Designing a minibinder against a cyanovirin-N domain

A phenylalanine lies on the strands that form this binding site, offering an aromatic surface amid tyrosines, asparagines and acidic side chains. It belongs to the target, a cyanovirin-N domain-containing protein from leotiomyceta. Every structure and binding effect described here is computed, and none is measured.

Target sequence: MQFSTLAFMPVAALLASTAYGAECYSQGHDTNCLNRDGAYSFRQSYCGGNEWQSNGIRYYTGSNGFRGSIDGENLPSQQSCWDSTQNIIDQCIGHKNGGFYTGGGWNVNFNFCT

Starting binder, 90 residues: QKLLIEKLIKQIKRKKKRLKEMEEQMKKNPKPPPPHPPPPPKGPPGGPKPPKPPRPRRPKSKKQQKLMRRNYQQQLAHMMRQLRRLMAAQ

Co-folded model of the target and the binder:
């Protein structure tokens, strides 16, 4: 007996039905930006501390001397902070000046070049 | 699905409001940037070994304000596209 057909809904369809996710800013190639290490250090400070728990823009100066910002709005959990900022870095660092992640009722803007 | 649509509509309204506030600030005399670092502790400024001078934080330029507005407009357009997709699937 094959046991199966109710398991046909693929995980990809669930992700598509949330319909949100990361998108990089249209601009890129600024030189005065956090590098990858700076972006990860900022992420660690923002999501690993308590800044994600309240709305508002936060700033961070990396060891290369350049500054980025994270503007979080209504993040539902610390895990959503880790996941959204990771997705923005994965898609955008070194290619675009930043990006955003949009979830149901919440969002993050991670700008590497402020 | 209806709850997700309602959350997205509220999210769009909040972002539109923030964009309108940014546009109003850009048309008026812009307020000074948020307060600079707090005043330094009241210590005598002169010591034999002076600390490195603090690097002054630059106020946000008009260029930076325009770029931030463009980024938020891009996010708003993304949210509106997702809302249209959710409503069409209903």

The binder meets the target with two helices joined by a long loop. Each trial makes replacements in the parent sequence, the best design up to that point. Residues belong to the binder unless marked as the target's.

What happens with N71Q and H78I? In the second helix, N71 rests against target Y25, while H78 hydrogen-bonds to target E23 and lies against target F100. Computed binding goes down sharply. The model cannot place this variant reliably, so contacts cannot show which replacement is responsible.

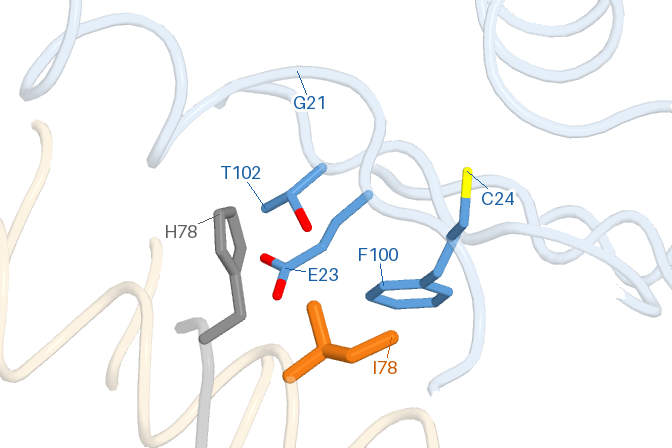
H78I near target E23 and F100, with the old side chain gray, the new one orange and target residues blue. These views use one predicted model apiece and draw its polar contacts as dashes; the discussion ignores those that don't recur across predictions.

How does H78I fare with Q1D and L67N instead? Q1 has no lasting target contact, and L67 in the second helix leans on target Q27. Predicted binding is again far weaker, with no dependable pose. H78I is common to both trials, which makes it a suspect, though neither tests it alone.

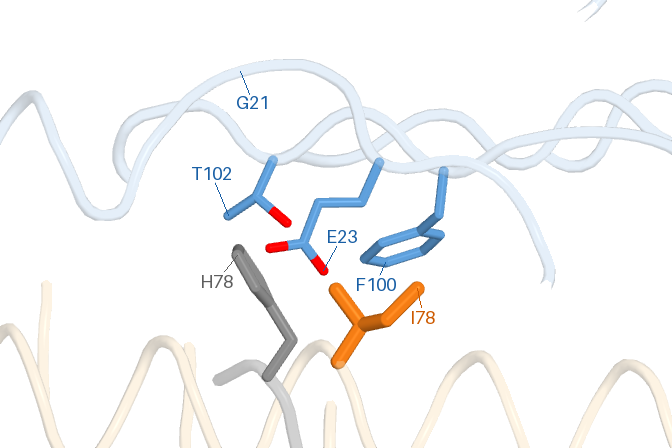
H78I with target G21, E23, F100 and T102.

What do L4Y, L67I, M79E and Q82N do together? L4 in the first helix grazes target Y20 and G104. In the second, L67 meets target Q27, M79 target T102 and N107, and Q82 target A19 and Y20. Predicted affinity decreases greatly, and the pose is uncertain. Burying a charge in place of methionine is one possible cost.

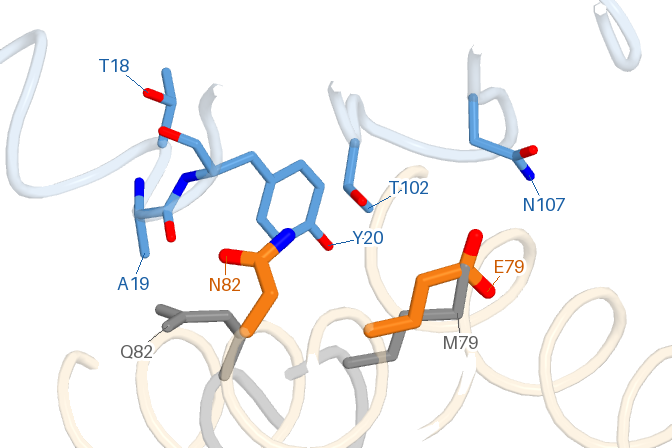
Q82N and M79E laid onto the parent's pose, near target A19, Y20, T102 and N107.

What about L4E and K15R in the first helix? L4 is peripheral, whereas K15 forms a salt bridge with target E73 and a hydrogen bond with target N107. The pair is predicted to be neutral and is not kept. R15 preserves both interactions and E4 only brushes target G104, which probably explains the tolerance.

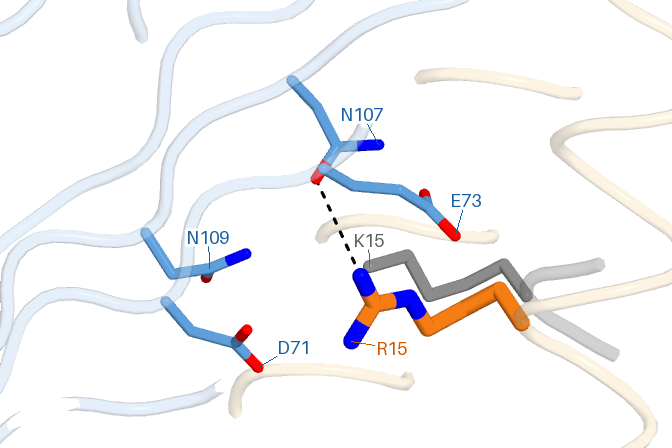
K15R with target D71, E73, N107 and N109.

How does the binder respond to K52Q, L67N and R70D? Loop residue K52 has no steady partner, L67 lies against target Q27, and R70 just reaches that same residue. Computed binding is about unchanged, and the starting design remains the parent sequence. The new side chains make much the same contacts as the old.

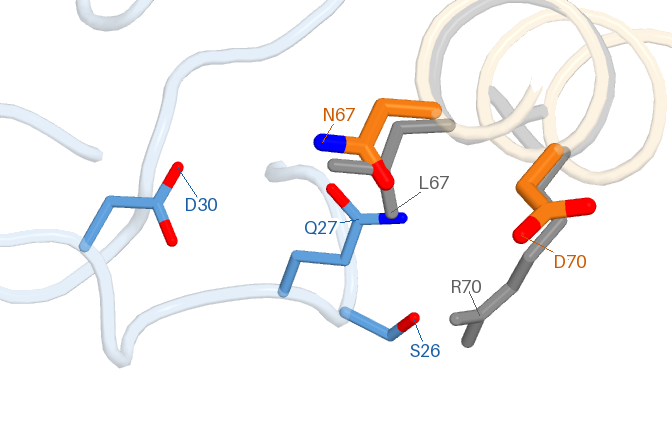
L67N and R70D with target S26, Q27 and D30.

What if K52Q and L67N come with K60M and M79L? K60 in the loop skims target Y59, and M79 sits against target T102 and N107. Predicted affinity increases, and all four replacements enter the parent sequence. The pose shifts: M60 and Q64 settle against target T114, the backbone of R58 hydrogen-bonds to target R67 despite their like charges, and L79 only grazes target T102. Since the other two replacements were part of a neutral trial, K60M or M79L probably contributes, perhaps through the new packing at the target's C-terminus.

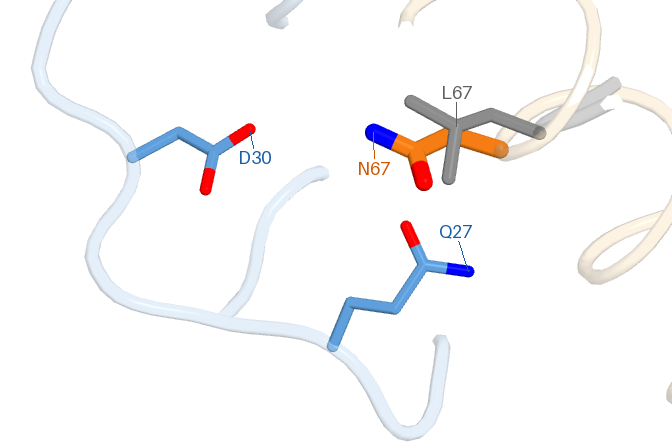
L67N with target Q27 and D30.

What follows from K15R with Q75W? K15 engages target E73 and N107, while Q75 in the second helix lies on target F100 and hydrogen-bonds to target N107 and N109. The pair is predicted to be strongly deleterious, and no reliable complex emerges. K15R was tolerated earlier, so suspicion falls on tryptophan, which is bulky and cannot reproduce the amide's hydrogen bonding.

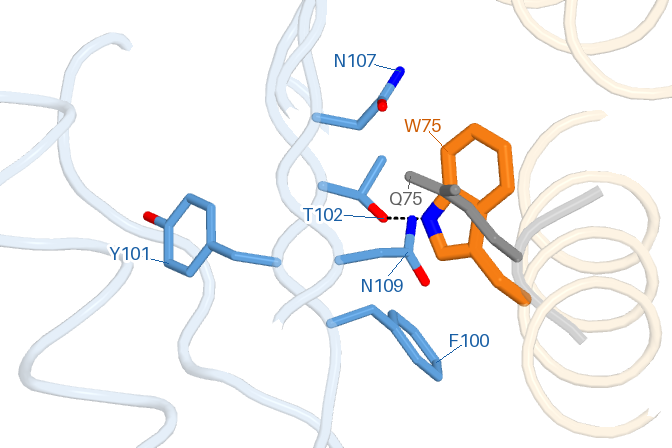
Q75W with target F100, T102, N107 and N109.

How do R70D, H78I and Q82R combine? R70 lightly touches target Q27, H78 contacts target E23 and F100, and Q82 hydrogen-bonds to the backbone of target A19. Predicted affinity holds about level, so the parent sequence stands. In a shifted pose, I78 lies against target E23, Y25 and F100, and R82 gains backbone hydrogen bonds and a salt bridge with target E23. Meanwhile Q11 loses its bonds to the backbone of target G105 and W106, so gains and losses may cancel.

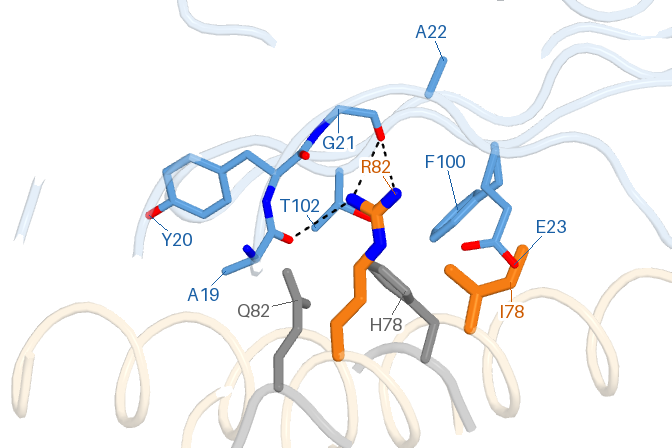
Q82R and H78I with target A19, Y20, E23 and F100.

What is the effect of Y72K and Q75M? Y72 in the second helix hydrogen-bonds to target D71 and rests on target N109, and Q75 bonds to target N107 and N109. Computed binding goes down. K72 forms a salt bridge with target D71, and M75 fits against target F100, T102 and N107, but these apparently do not repay the loss of the ring and the amide's hydrogen bonds.

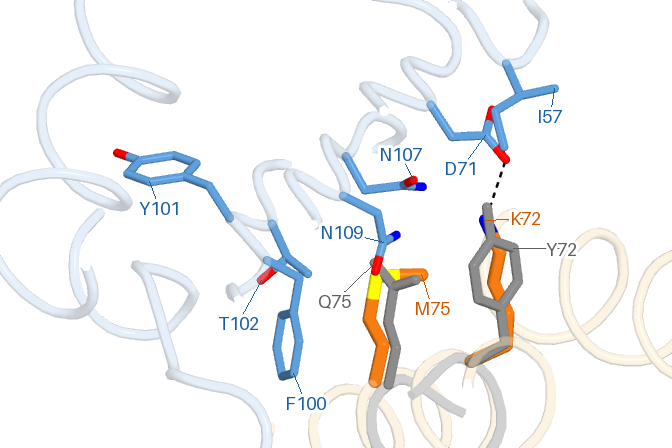
Q75M and Y72K with target D71, F100, N107 and N109.

What do N71Q and H78I do in the present parent sequence? As before, N71 touches target Y25, and H78 touches target E23 and F100. This time predicted binding is stronger, and both are carried forward. The longer Q71 keeps target Y25 and reaches target N111 with a hydrogen bond, while I78 rests on target E23 and F100. The pose shifts, letting Q11 bond to target N107 and K15 pair with target D71. This same pair fared very badly in the starting design, so its effect depends on the replacements adopted since, perhaps because they reseat the binder.

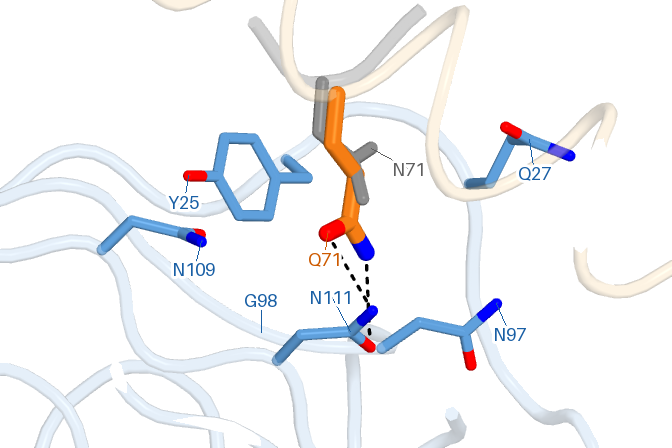
N71Q with target Y25, N97, N109 and N111.

What comes of K63R, Q64K, N67Y and Y72H along the second helix? K63 forms a salt bridge with target D30, while Q64, N67 and Y72 hydrogen-bond to target T114, N97 and D71, respectively. Predicted affinity decreases steeply, leaving no trustworthy pose. Disturbing so many polar contacts at once may be the cause.

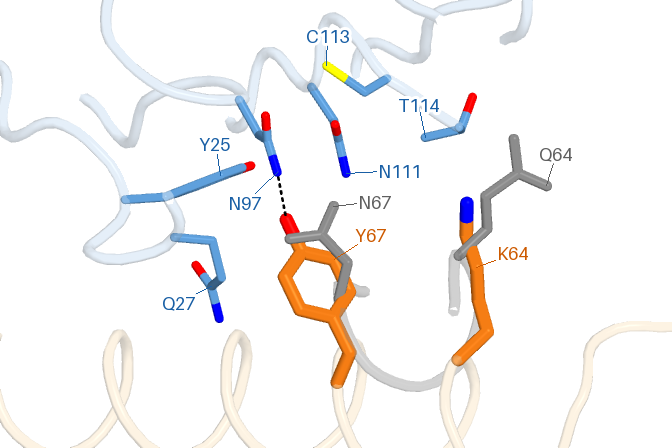
N67Y and Q64K with target Q27, N97, N111 and T114.

How do R18L, P56I and R70D fare? R18 in the first helix forms a salt bridge with target D71, loop residue P56 has no regular contact, and R70 leans on target Q27. The set is predicted to be beneficial and joins the parent sequence. L18 and D70 only brush the old partners, I56 finds none, and N67 gains packing against target N97. These contacts do not readily explain the gain, although R14 and K15 both pair with target D71 and may make R18 dispensable.

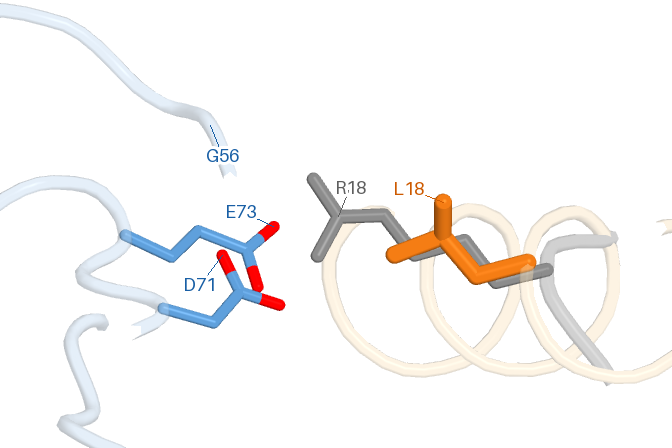
R18L with target G56, D71 and E73.

What happens with L4I, E23K and Q82R? L4 rests on target G104, the binder's own E23 has no steady contact, and Q82 lies against target Y20 and hydrogen-bonds to target T102. Predicted binding is weaker. I4 loses its contact, and R82 merely repeats the glutamine's interactions, without the salt bridge it made earlier. The lost packing may matter, but it is not tested alone.

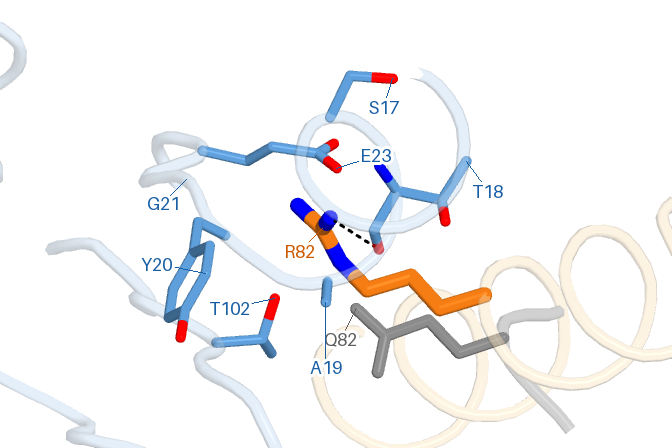
Q82R with target A19, Y20, E23 and T102.

What about Q11Y, R14P, R57L and Q64A? In the first helix, Q11 nestles against target E73, G105 and W106 and bonds to target N107, while R14 pairs with target D71 and E73. R57 touches target Y59, and Q64 target T114. Computed binding goes down a long way, and the binder cannot be placed with confidence. Proline removes a well-paired charge and tends to break helices, making it a plausible contributor.

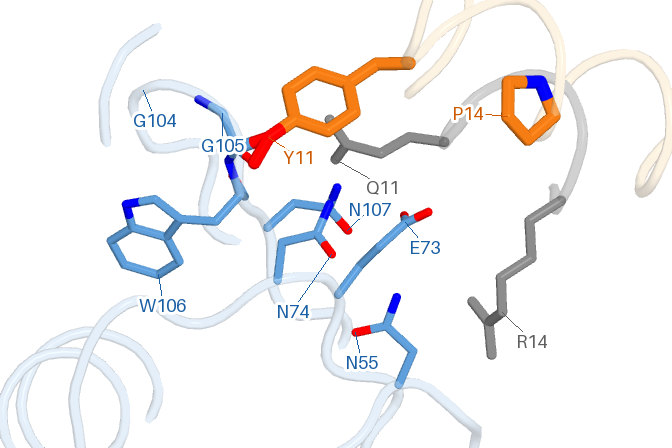
Q11Y and R14P with target E73, G105, W106 and N107.

What do E6L and P59L bring? E6 in the first helix has no lasting contact, and P59 in the loop skims target R67. They are predicted to be neutral and are not adopted. Neither leucine engages the target steadily, which is probably why little changes.

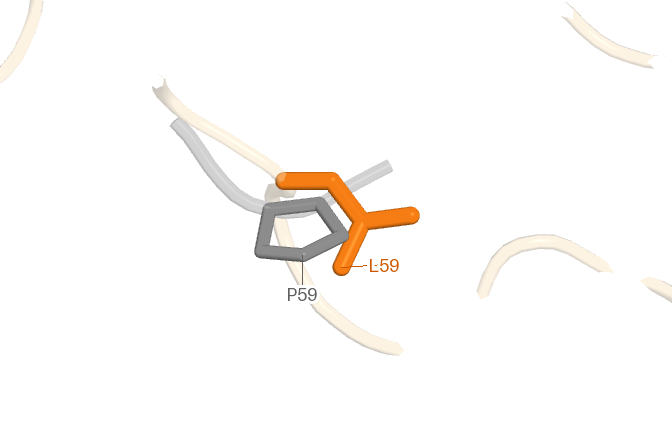
P59L, with no target residue close enough to be drawn.

How do Q11H, R14W, M68L and D70Q affect the design? Q11 and R14 hold the patch around target E73, M68 grazes target I57, Y59 and N111, and D70 grazes target Q27. Predicted binding is far weaker, and the pose is unresolved. Both trials that replace Q11 and R14 lose heavily, suggesting that at least one of these residues matters, though other replacements accompany them each time.

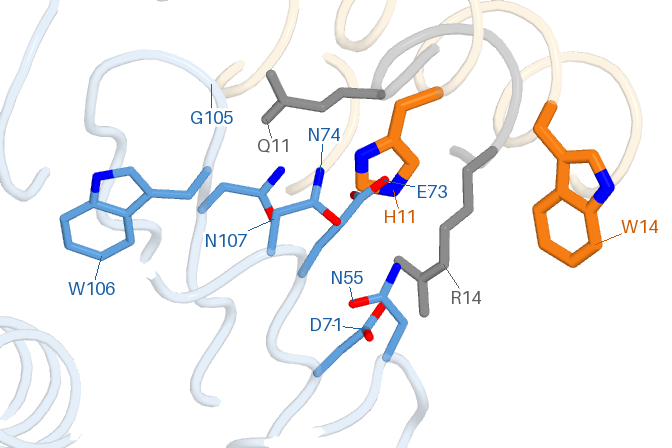
Q11H and R14W laid onto the parent's pose, near target D71, E73, W106 and N107.

The best design overall carries R18L, K52Q, P56I, K60M, L67N, R70D, N71Q, H78I and M79L. Its predicted binding is far stronger than that of the starting design, and its interface is modelled with confidence.

Final sequence: QKLLIEKLIKQIKRKKKLLKEMEEQMKKNPKPPPPHPPPPPKGPPGGPKPPQPPRIRRPMSKKQQKNMRDQYQQQLAILMRQLRRLMAAQ

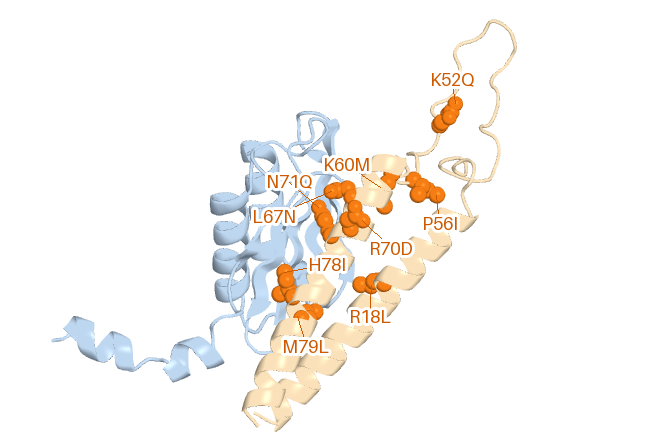
The final complex, with the target pale blue, the binder pale orange and side chains that differ from the start as orange spheres.

The predictions favor a first helix with positive side chains at 14 and 15 facing target D71 and E73, and a glutamine at 11 bonding to target N107. On the second helix they favor glutamines at 71, 74 and 75, which lie against target Y25 and hydrogen-bond to nearby asparagines or backbone, and a tyrosine at 72 for target D71. Aliphatic residues at 78 and 79 cover target F100, though isoleucine at 78 is tolerated only in some sequences. Around this center, M60 rests on target T114, K63 and R81 pair with target D30 and E23, and amides at 67 and 82 bond to target N97 and T102.

The predictions disfavor combinations that put aromatic rings or proline at 11 and 14, replace Y72 or Q75, or place an acid at 79. Each warning comes from grouped replacements, and a set that loses in one parent sequence can gain in another.